A nanobody against an ADP ribosyltransferase domain-containing protein from Flavobacteriales

The surface we are looking at is built from strands and a loop near the target's C-terminus, together with helical and loop residues from the middle of the chain. It mixes aromatic, aliphatic and charged side chains. Our target is an ADP ribosyltransferase domain-containing protein from Flavobacteriales, possibly just one domain of it, and our binder is a nanobody.

Here is the target: MRFHTTKEGYKNFNRALRGEIPMTDFYISQKKLMNQALKKLPTSNHNNSLLYRIEDLSENKISELYVQGSIIKTKGFTSATYSEDAVIEAMRNRPYTVLIRIEGKDGKLIEGLSTLPSEKEILFKSETIFKVEKVGFSPNPEDYMIPIKTIWLKEL

And here is the starting nanobody: QVKLEESGGGLVQAGRSLRLSCAASEHISSDNFMGWFRQAPGKERESVAVIVSGDGWTSYADSVKGRFTISRDNAKKTLYLQMNSLKPEDTAVYYCAANNKNNYRKISWGQGTQVTVSS

Co-folded model of the target and the binder:
Amino acid sequence: MRFHTTKEGYKNFNRALRGEIPMTDFYISQKKLMNQALKKLPTSNHNNSLLYRIEDLSENKISELYVQGSIIKTKGFTSATYSEDAVIEAMRNRPYTVLIRIEGKDGKLIEGLSTLPSEKEILFKSETIFKVEKVGFSPNPEDYMIPIKTIWLKEL
Amino acid sequence: QVKLEESGGGLVQAGRSLRLSCAASEHISSDNFMGWFRQAPGKERESVAVIVSGDGWTSYADSVKGRFTISRDNAKKTLYLQMNSLKPEDTAVYYCAANNKNNYRKISWGQGTQVTVSS
Repeated sequence: MRFHTTKEGYKNFNRALRGEIPMTDFYISQKKLMNQALKKLPTSNHNNSLLYRIEDLSENKISELYVQGSIIKTKGFTSATYSEDAVIEAMRNRPYTVLIRIEGKDGKLIEGLSTLPSEKEILFKSETIFKVEKVGFSPNPEDYMIPIKTIWLKEL
Repeated sequence: QVKLEESGGGLVQAGRSLRLSCAASEHISSDNFMGWFRQAPGKERESVAVIVSGDGWTSYADSVKGRFTISRDNAKKTLYLQMNSLKPEDTAVYYCAANNKNNYRKISWGQGTQVTVSS
């Protein structure tokens, strides 16, 4: 079943994984199936590049979730892109407050699972472990003269 | 919505100095940026200098590095641009800017102050 071919289905799935809506037996089964599907994909050669992800989080939430030097375990599936043009397009189409730069390890390129194939998407399984390497600022890809709050993650 | 008011522009001879000030109507969060931008006749507006006060991060355009210094006085809610060794190519309208804390893409702009550098 290609649950993730719809934006609404994928959004609700990750909300359940994060505890924002009930974690039903349906979502438990979908988590298992998604992790199994990702396991069958080859590991992307883009993992050693710093991937791009944006999030729309308050200053307090950023400080709570991302502490420099800490180890975090994600609850949902983490989506990122190797393409600067793709993250700029995302920045133009949705609100954001923070840029996440990811040095991956087992991220998977997902062309057949994405409803937006032009995003050049790398997907990390649920419960992926990351080290927060740095919390600071970097040039914003949308305008290099303007800073953006930046979190550097490394998959362990 | 923050209001920004620039002052300190004028006519100055090349090699001389000028200091721009920008008064903000309210306190700007330590995680937000403030900056100076400029627009010369017939050119696009460009970033000159940007500062984020919470971590001391600054950035300068290559054309002004070593000559211009950006700074903030949080008590006075004022941003400064010290411009030394001015050149005719620095001639432009200089704008103060600050980003909106709730929407990065929403930037508040001042009305601008003219800087003219004569040779």

Every structure and every effect you will hear about is computed, and none is measured. Numbering is sequential along each chain, with no antibody scheme. Each candidate is compared with the parent sequence, meaning the best design so far, and substitutions are always in the binder. At the outset, the nanobody has no reliable placement on the target.

Let's talk about R105K, in CDR3. It is predicted to make little difference to binding. Lysine keeps the positive charge of arginine, but neither version settles on the target, so there are no contacts to compare. The parent sequence stays.

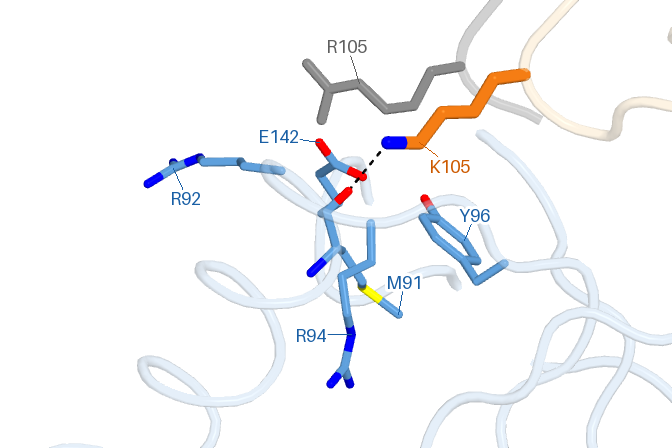
R105K near target M91, R92, R94, Y96 and E142, with the old side chain gray, the new one orange and target residues blue. The close-ups each come from a single predicted structure, whose polar contacts are dashed; the text follows the consensus of the predictions, so the two can differ.

After S29R in CDR1 and D55M in CDR2, predicted binding deteriorates. The pair adds a positive charge and removes a negative one. With no trustworthy complex before or after, contacts cannot explain the decline, and we keep neither substitution.

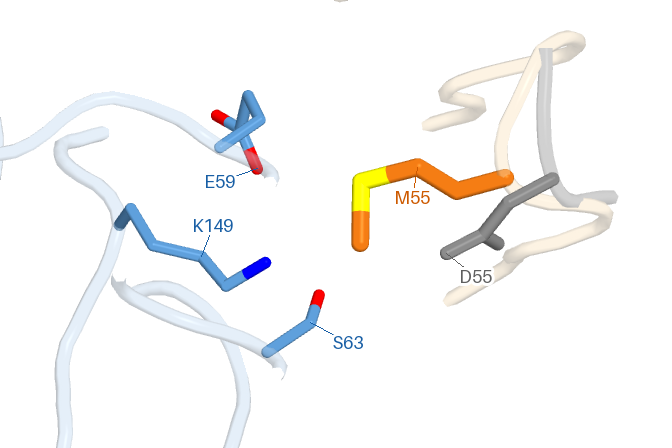
D55M near target E59, S63 and K149, with the old binder laid onto the new pose.

With N99S in CDR3, the modelled interface is plausibly as stable as before. One polar side chain gives way to a smaller one, and the nanobody's placement remains uncertain. We stay with the starting sequence.

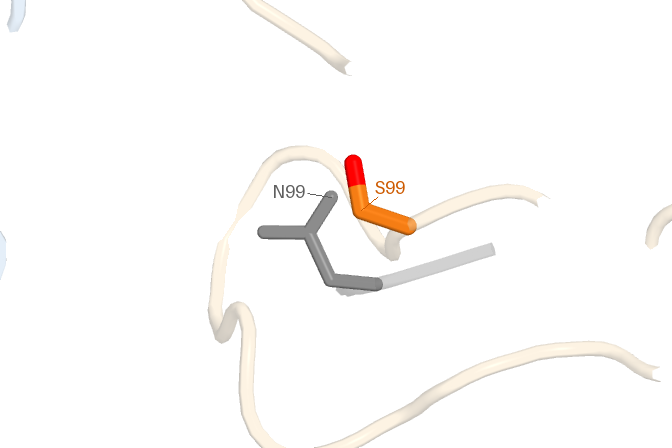
N99S, with no target residue close enough to be drawn.

Carrying S30R in CDR1 and S53V in CDR2, the binder is predicted to bind better than the parent sequence. It now has a credible position on the target, yet neither R30 nor V53 makes a consistent contact. The benefit may be indirect, through the shape of the loops, and we cannot divide it between them. Both go into the new parent sequence.

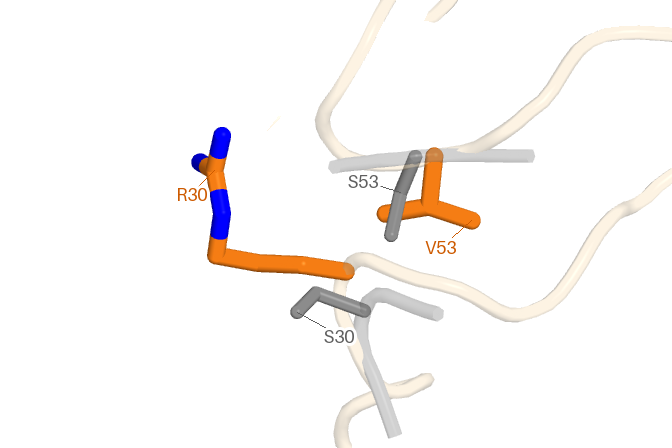
S30R and S53V, with no target residue close enough to be drawn.

If we make Y104V and R105L in CDR3, predicted affinity drops sharply. In the parent sequence, Y104 hydrogen-bonds to the backbone of target P147, while R105 hydrogen-bonds to target Y96 and forms a salt bridge with target E142. Valine and leucine side chains can do none of this, and the complex becomes uncertain. Either loss could be responsible, and the pair is dropped.

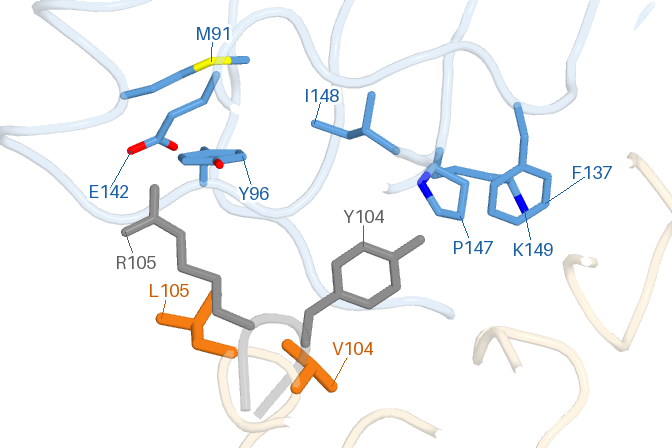
Y104V and R105L near target M91, Y96, E142 and P147 to K149, with the variant laid onto the earlier design's pose.

Now W57I in CDR2 with Y104L in CDR3: this greatly weakens predicted binding. The broad ring of W57 lies against target F137, S138, P139 and P147, a patch that isoleucine probably cannot cover as well. Leucine also lacks the hydroxyl of Y104, the residue that bonds to the target backbone. No dependable placement survives, and we keep the parent sequence.

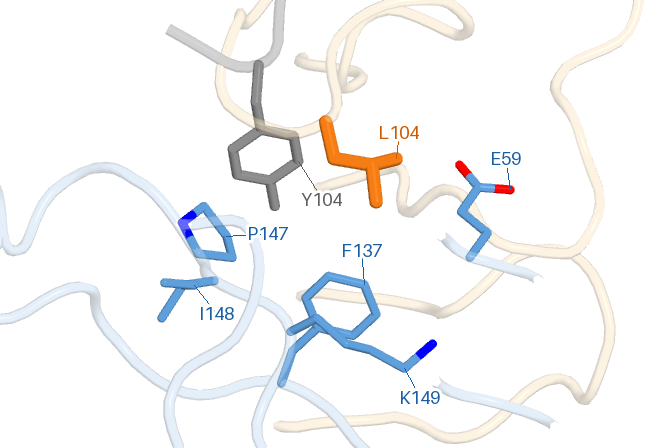
Y104L near target E59, F137, P147, I148 and K149.

Let's talk about D31Q in CDR1 with R105S in CDR3. Together they badly hurt predicted binding. D31 rests against target F137 and E59, and forms a salt bridge with target K149. Glutamine would relieve the repulsion from the like-charged E59, but it gives up that bridge, just as serine gives up the one from R105 to target E142. The model can no longer place the binder with confidence, and we discard both.

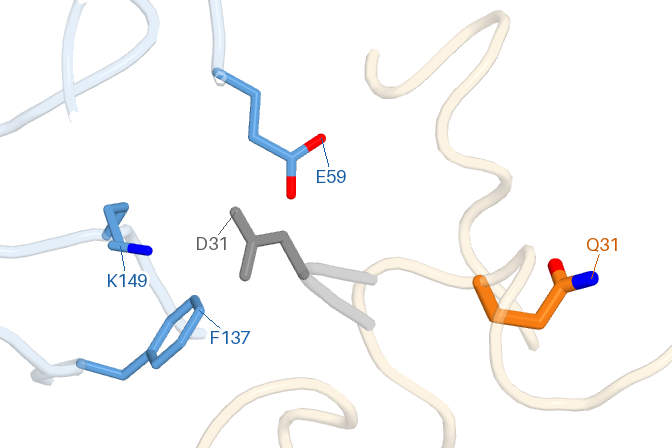
D31Q near target E59, F137 and K149, with the variant laid onto the earlier design's pose.

Computed binding after D55I in CDR2 and R105Y in CDR3 deteriorates severely. D55 sits against target F137, so a hydrophobic replacement might seem reasonable, but tyrosine has no positive charge to offer target E142. The complex is too uncertain to show which change matters, and neither is kept.

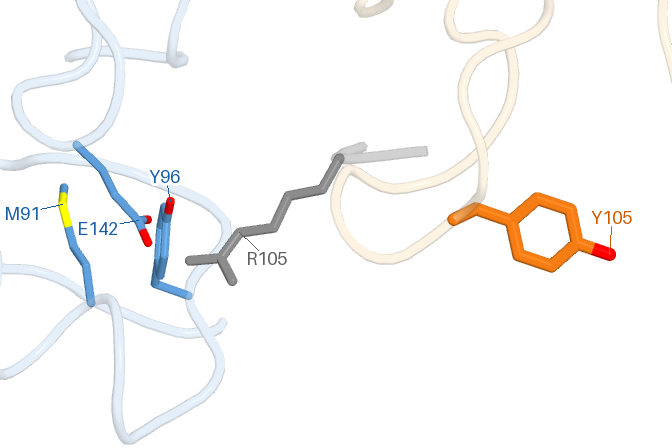
R105Y near target M91, Y96 and E142, with the variant laid onto the earlier design's pose.

The modelled interface after F33L, in CDR1, is plausibly much less stable. F33 presses against target I146 and P147, and with leucine the binder has no clear placement. Here we have a single substitution, so the loss belongs to this position. Being hydrophobic is apparently not enough, and the size and flat face of the ring probably matter. F33 stays.

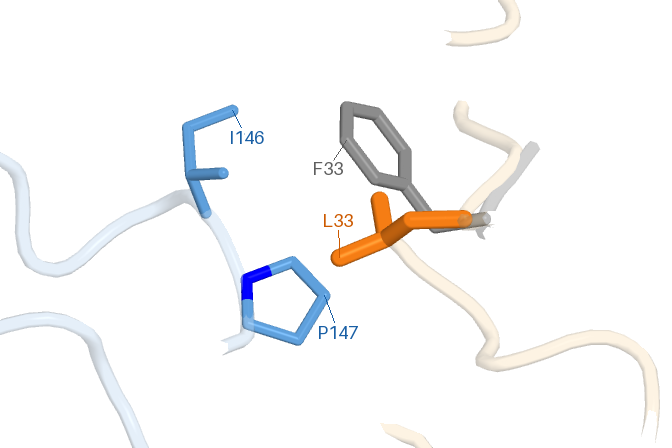
F33L near target I146 and P147, with the variant laid onto the earlier design's pose.

Carrying W57S in CDR2 and Y104M in CDR3, the binder is expected to bind worse than the parent sequence. Serine makes no lasting contact where tryptophan covered target F137 to P139 and P147. M104 trades the tyrosine's bond to P147 for a backbone-to-backbone hydrogen bond with target Y96, and nestles against Y96, T97 and I148. Binder D31 gains contacts with target E59 and K149, and binder F37 reaches target I146. These gains apparently fall short of what is lost, so we move on without the pair.

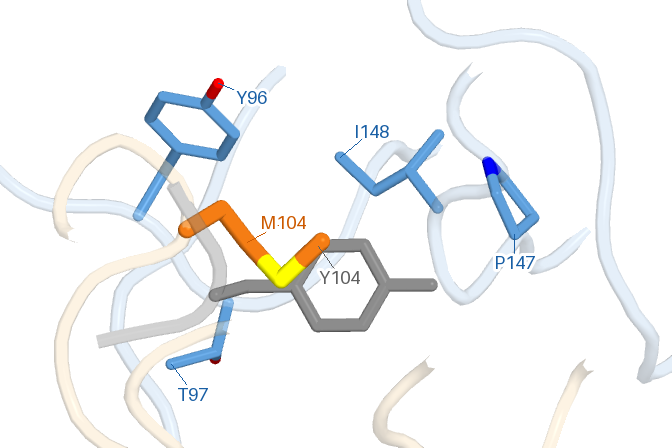
Y104M near target Y96, T97, P147 and I148, with the old binder laid onto the new pose.

With D31E in CDR1 and R105W in CDR3, affinity is predicted to fall steeply. Glutamate keeps the charge that pairs with target K149, though its extra length may fit poorly beside target E59. Tryptophan cannot form the salt bridge to target E142. The placement becomes unreliable, we cannot separate the two effects, and the parent sequence stands.

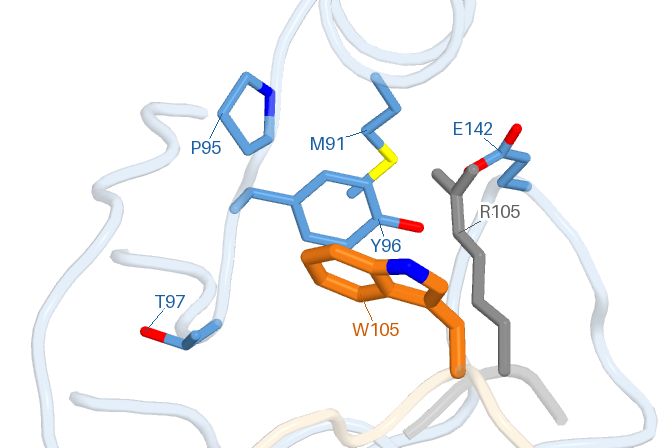
R105W near target M91, P95, Y96, T97 and E142.

Next, V52I in CDR2 with I107Y in CDR3: the pair strongly weakens modelled binding. V52 fits against target F137 and P147, where even an extra carbon might crowd the interface. I107 has no regular partner on the target, but a tyrosine there could disturb its own loop. With no convincing complex to inspect, these remain guesses, and we keep neither.

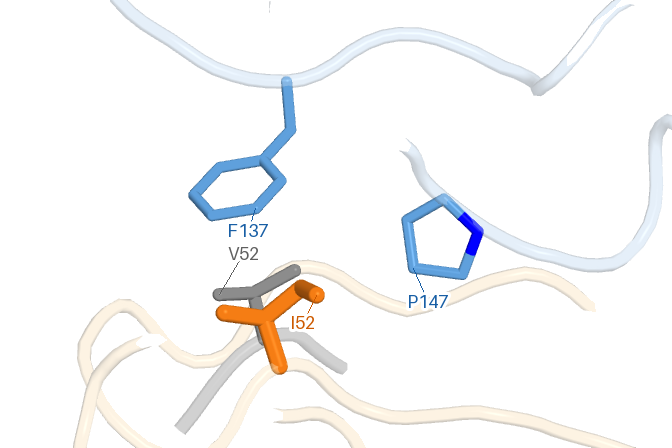
V52I near target F137 and P147.

Let's talk about N102G, in CDR3. It helps predicted binding a great deal. The asparagine has no stable contact, and the glycine only grazes target Y96 and T97. Over in CDR1, however, R30 now lies against target E59, forms a salt bridge with it and hydrogen-bonds to target S63. Glycine allows backbone angles that other residues resist, so it may let CDR3 relax and the whole binder seat better. This becomes the parent sequence.

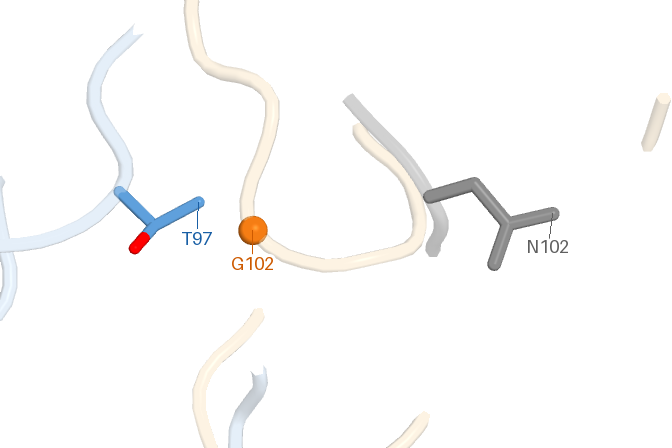
N102G near target T97, with the old binder laid onto the new pose.

Predicted binding after D31G in CDR1 and Y104S in CDR3 deteriorates markedly. In this parent sequence, D31 has its salt bridge to target K149 and a backbone hydrogen bond with target E59, whereas glycine merely brushes target F137. Y104 now lies on target T97, P147 and I148 and bonds to the backbone of K149, whereas serine hardly reaches Y96 and I146. Binder S29 and R30 also let go of E59. Trimming both side chains seems to loosen both loops, and we drop the pair.

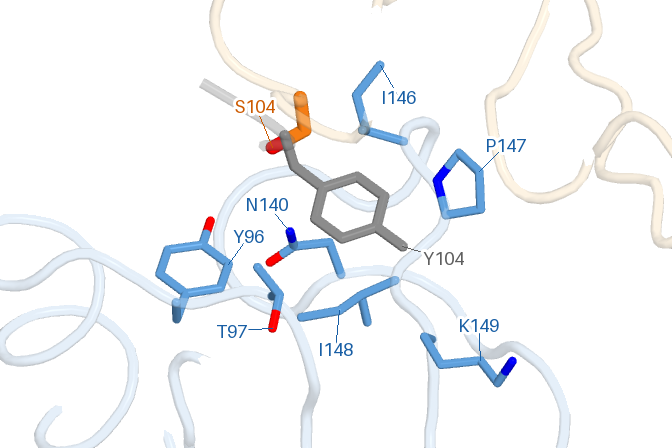
Y104S near target Y96, T97, N140 and I146 to K149.

With G56P in CDR2 and I107R in CDR3, the modelled interface is plausibly more stable. R107 reaches target I146, probably with the hydrocarbon part of its long side chain, where isoleucine had no firm contact. Position 56 stays off the target, but proline may stiffen CDR2, and nearby binder S59 now rests on target M145 and hydrogen-bonds to its backbone. We cannot credit either substitution alone, and both join the parent sequence.

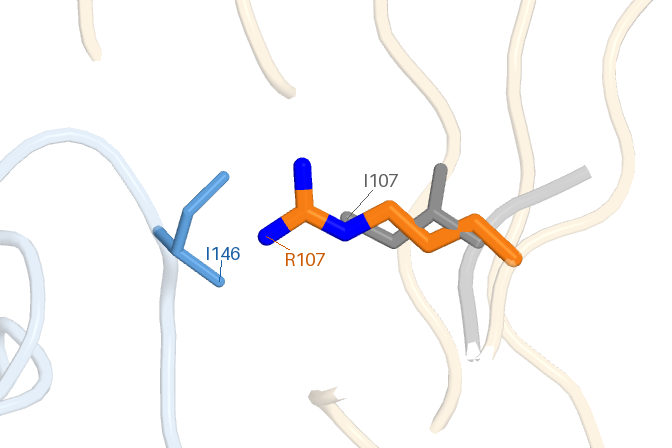
I107R near target I146.

Carrying D31W in CDR1 and S59W in CDR2, the binder is predicted to bind far worse than the parent sequence. W31 touches target E59, I62, F137 and K149, but without the aspartate's salt bridge or backbone hydrogen bond. W59 loses the serine's hold on target M145. Binder F37 and S47 pick up M145, and R107 pairs with target D143, yet S29 loses target E59 and W57 slips off target S138 and P139. The bulk seems to shift the binder at the expense of its existing fit, so neither is kept.

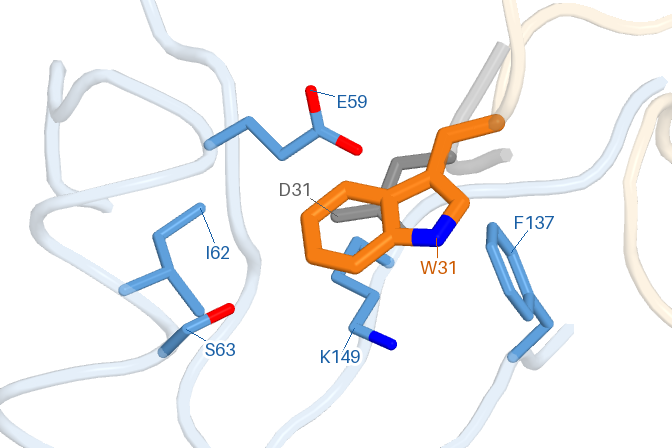
D31W near target E59, I62, S63, F137 and K149.

If we make Y104T in CDR3, affinity is expected to stay about where it is. The tyrosine lies against target Y96, T97, P147 and I148 and bonds to the backbone of K149. Threonine instead hydrogen-bonds to Y96 and contacts target I146, which binder R107 releases. One set of contacts seems to compensate for the other, so the ring is dispensable in this background. With no gain, the parent sequence keeps Y104.

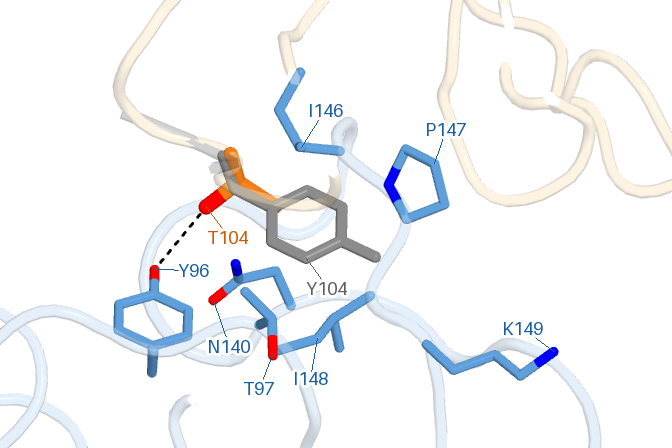
Y104T near target Y96, T97, N140 and I146 to K149.

Now R30N in CDR1 with S59G in CDR2: this weakens predicted binding. R30 by now only skims target E59 and F137, and asparagine makes no persistent contact. Glycine loses the serine's hydrogen bond and most of its contact with target M145. Binder S29 also loses its bond to E59, and D31 no longer sits snugly against E59 and target K149. Both loops seem to loosen, and we keep neither change.

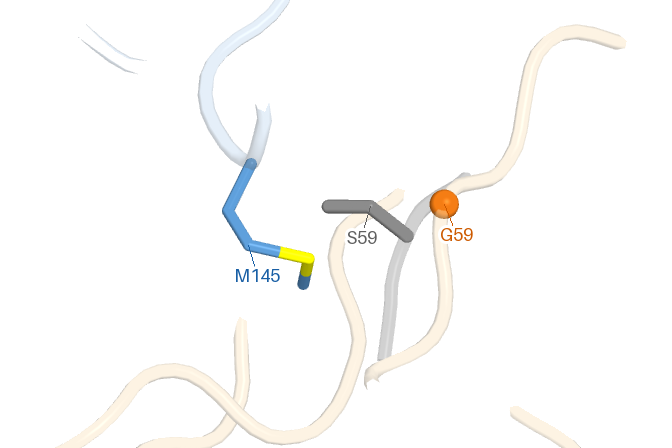
S59G near target M145.

That leaves us with the best design, carrying S30R, S53V, G56P, N102G and I107R. It has a confidently modelled interface and is predicted to bind far better than the starting nanobody.

Its sequence is: QVKLEESGGGLVQAGRSLRLSCAASEHISRDNFMGWFRQAPGKERESVAVIVVGDPWTSYADSVKGRFTISRDNAKKTLYLQMNSLKPEDTAVYYCAANNKGNYRKRSWGQGTQVTVSS

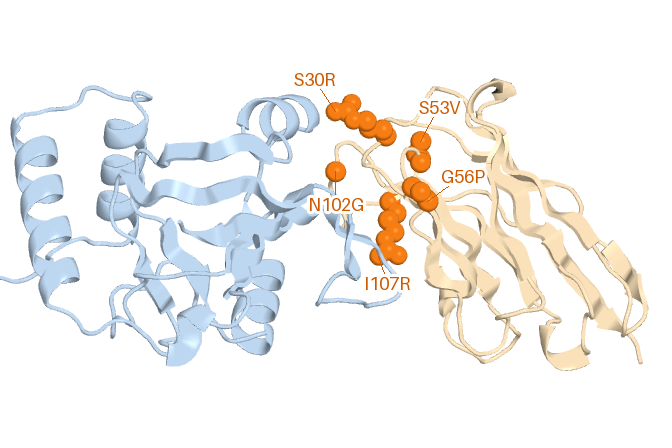
The whole final complex, with the target pale blue, the binder pale orange and side chains that differ from the start as orange spheres.

So what does this target want? The predictions favor close hydrophobic cover of target F137, P139, I146 and P147, supplied by the aromatic F33 and W57 and the compact V50 and V52 of the binder. The case for F33 is the cleanest, because it was changed alone.

Around that core, the predictions favor matched polar partners: binder D31 for target K149, R105 for target E142, S29 for target E59, and the small S59 for the backbone of target M145. The support for D31, R105 and S59 comes from paired substitutions, so it is less direct. Binder position 104 accepts tyrosine or threonine, each combining packing with a hydrogen bond, and R107 adds a contact with target I146.

Loop shape appears to matter too. Glycine at binder position 102 gives a large predicted gain with almost no contact of its own, and R30, V53 and P56 arrive in improved candidates while ending up with little or none. The predictions argue against replacing F33 with leucine, and against combinations that shrink W57, remove the charges at 31 or 105, or crowd 31 and 59 with large rings.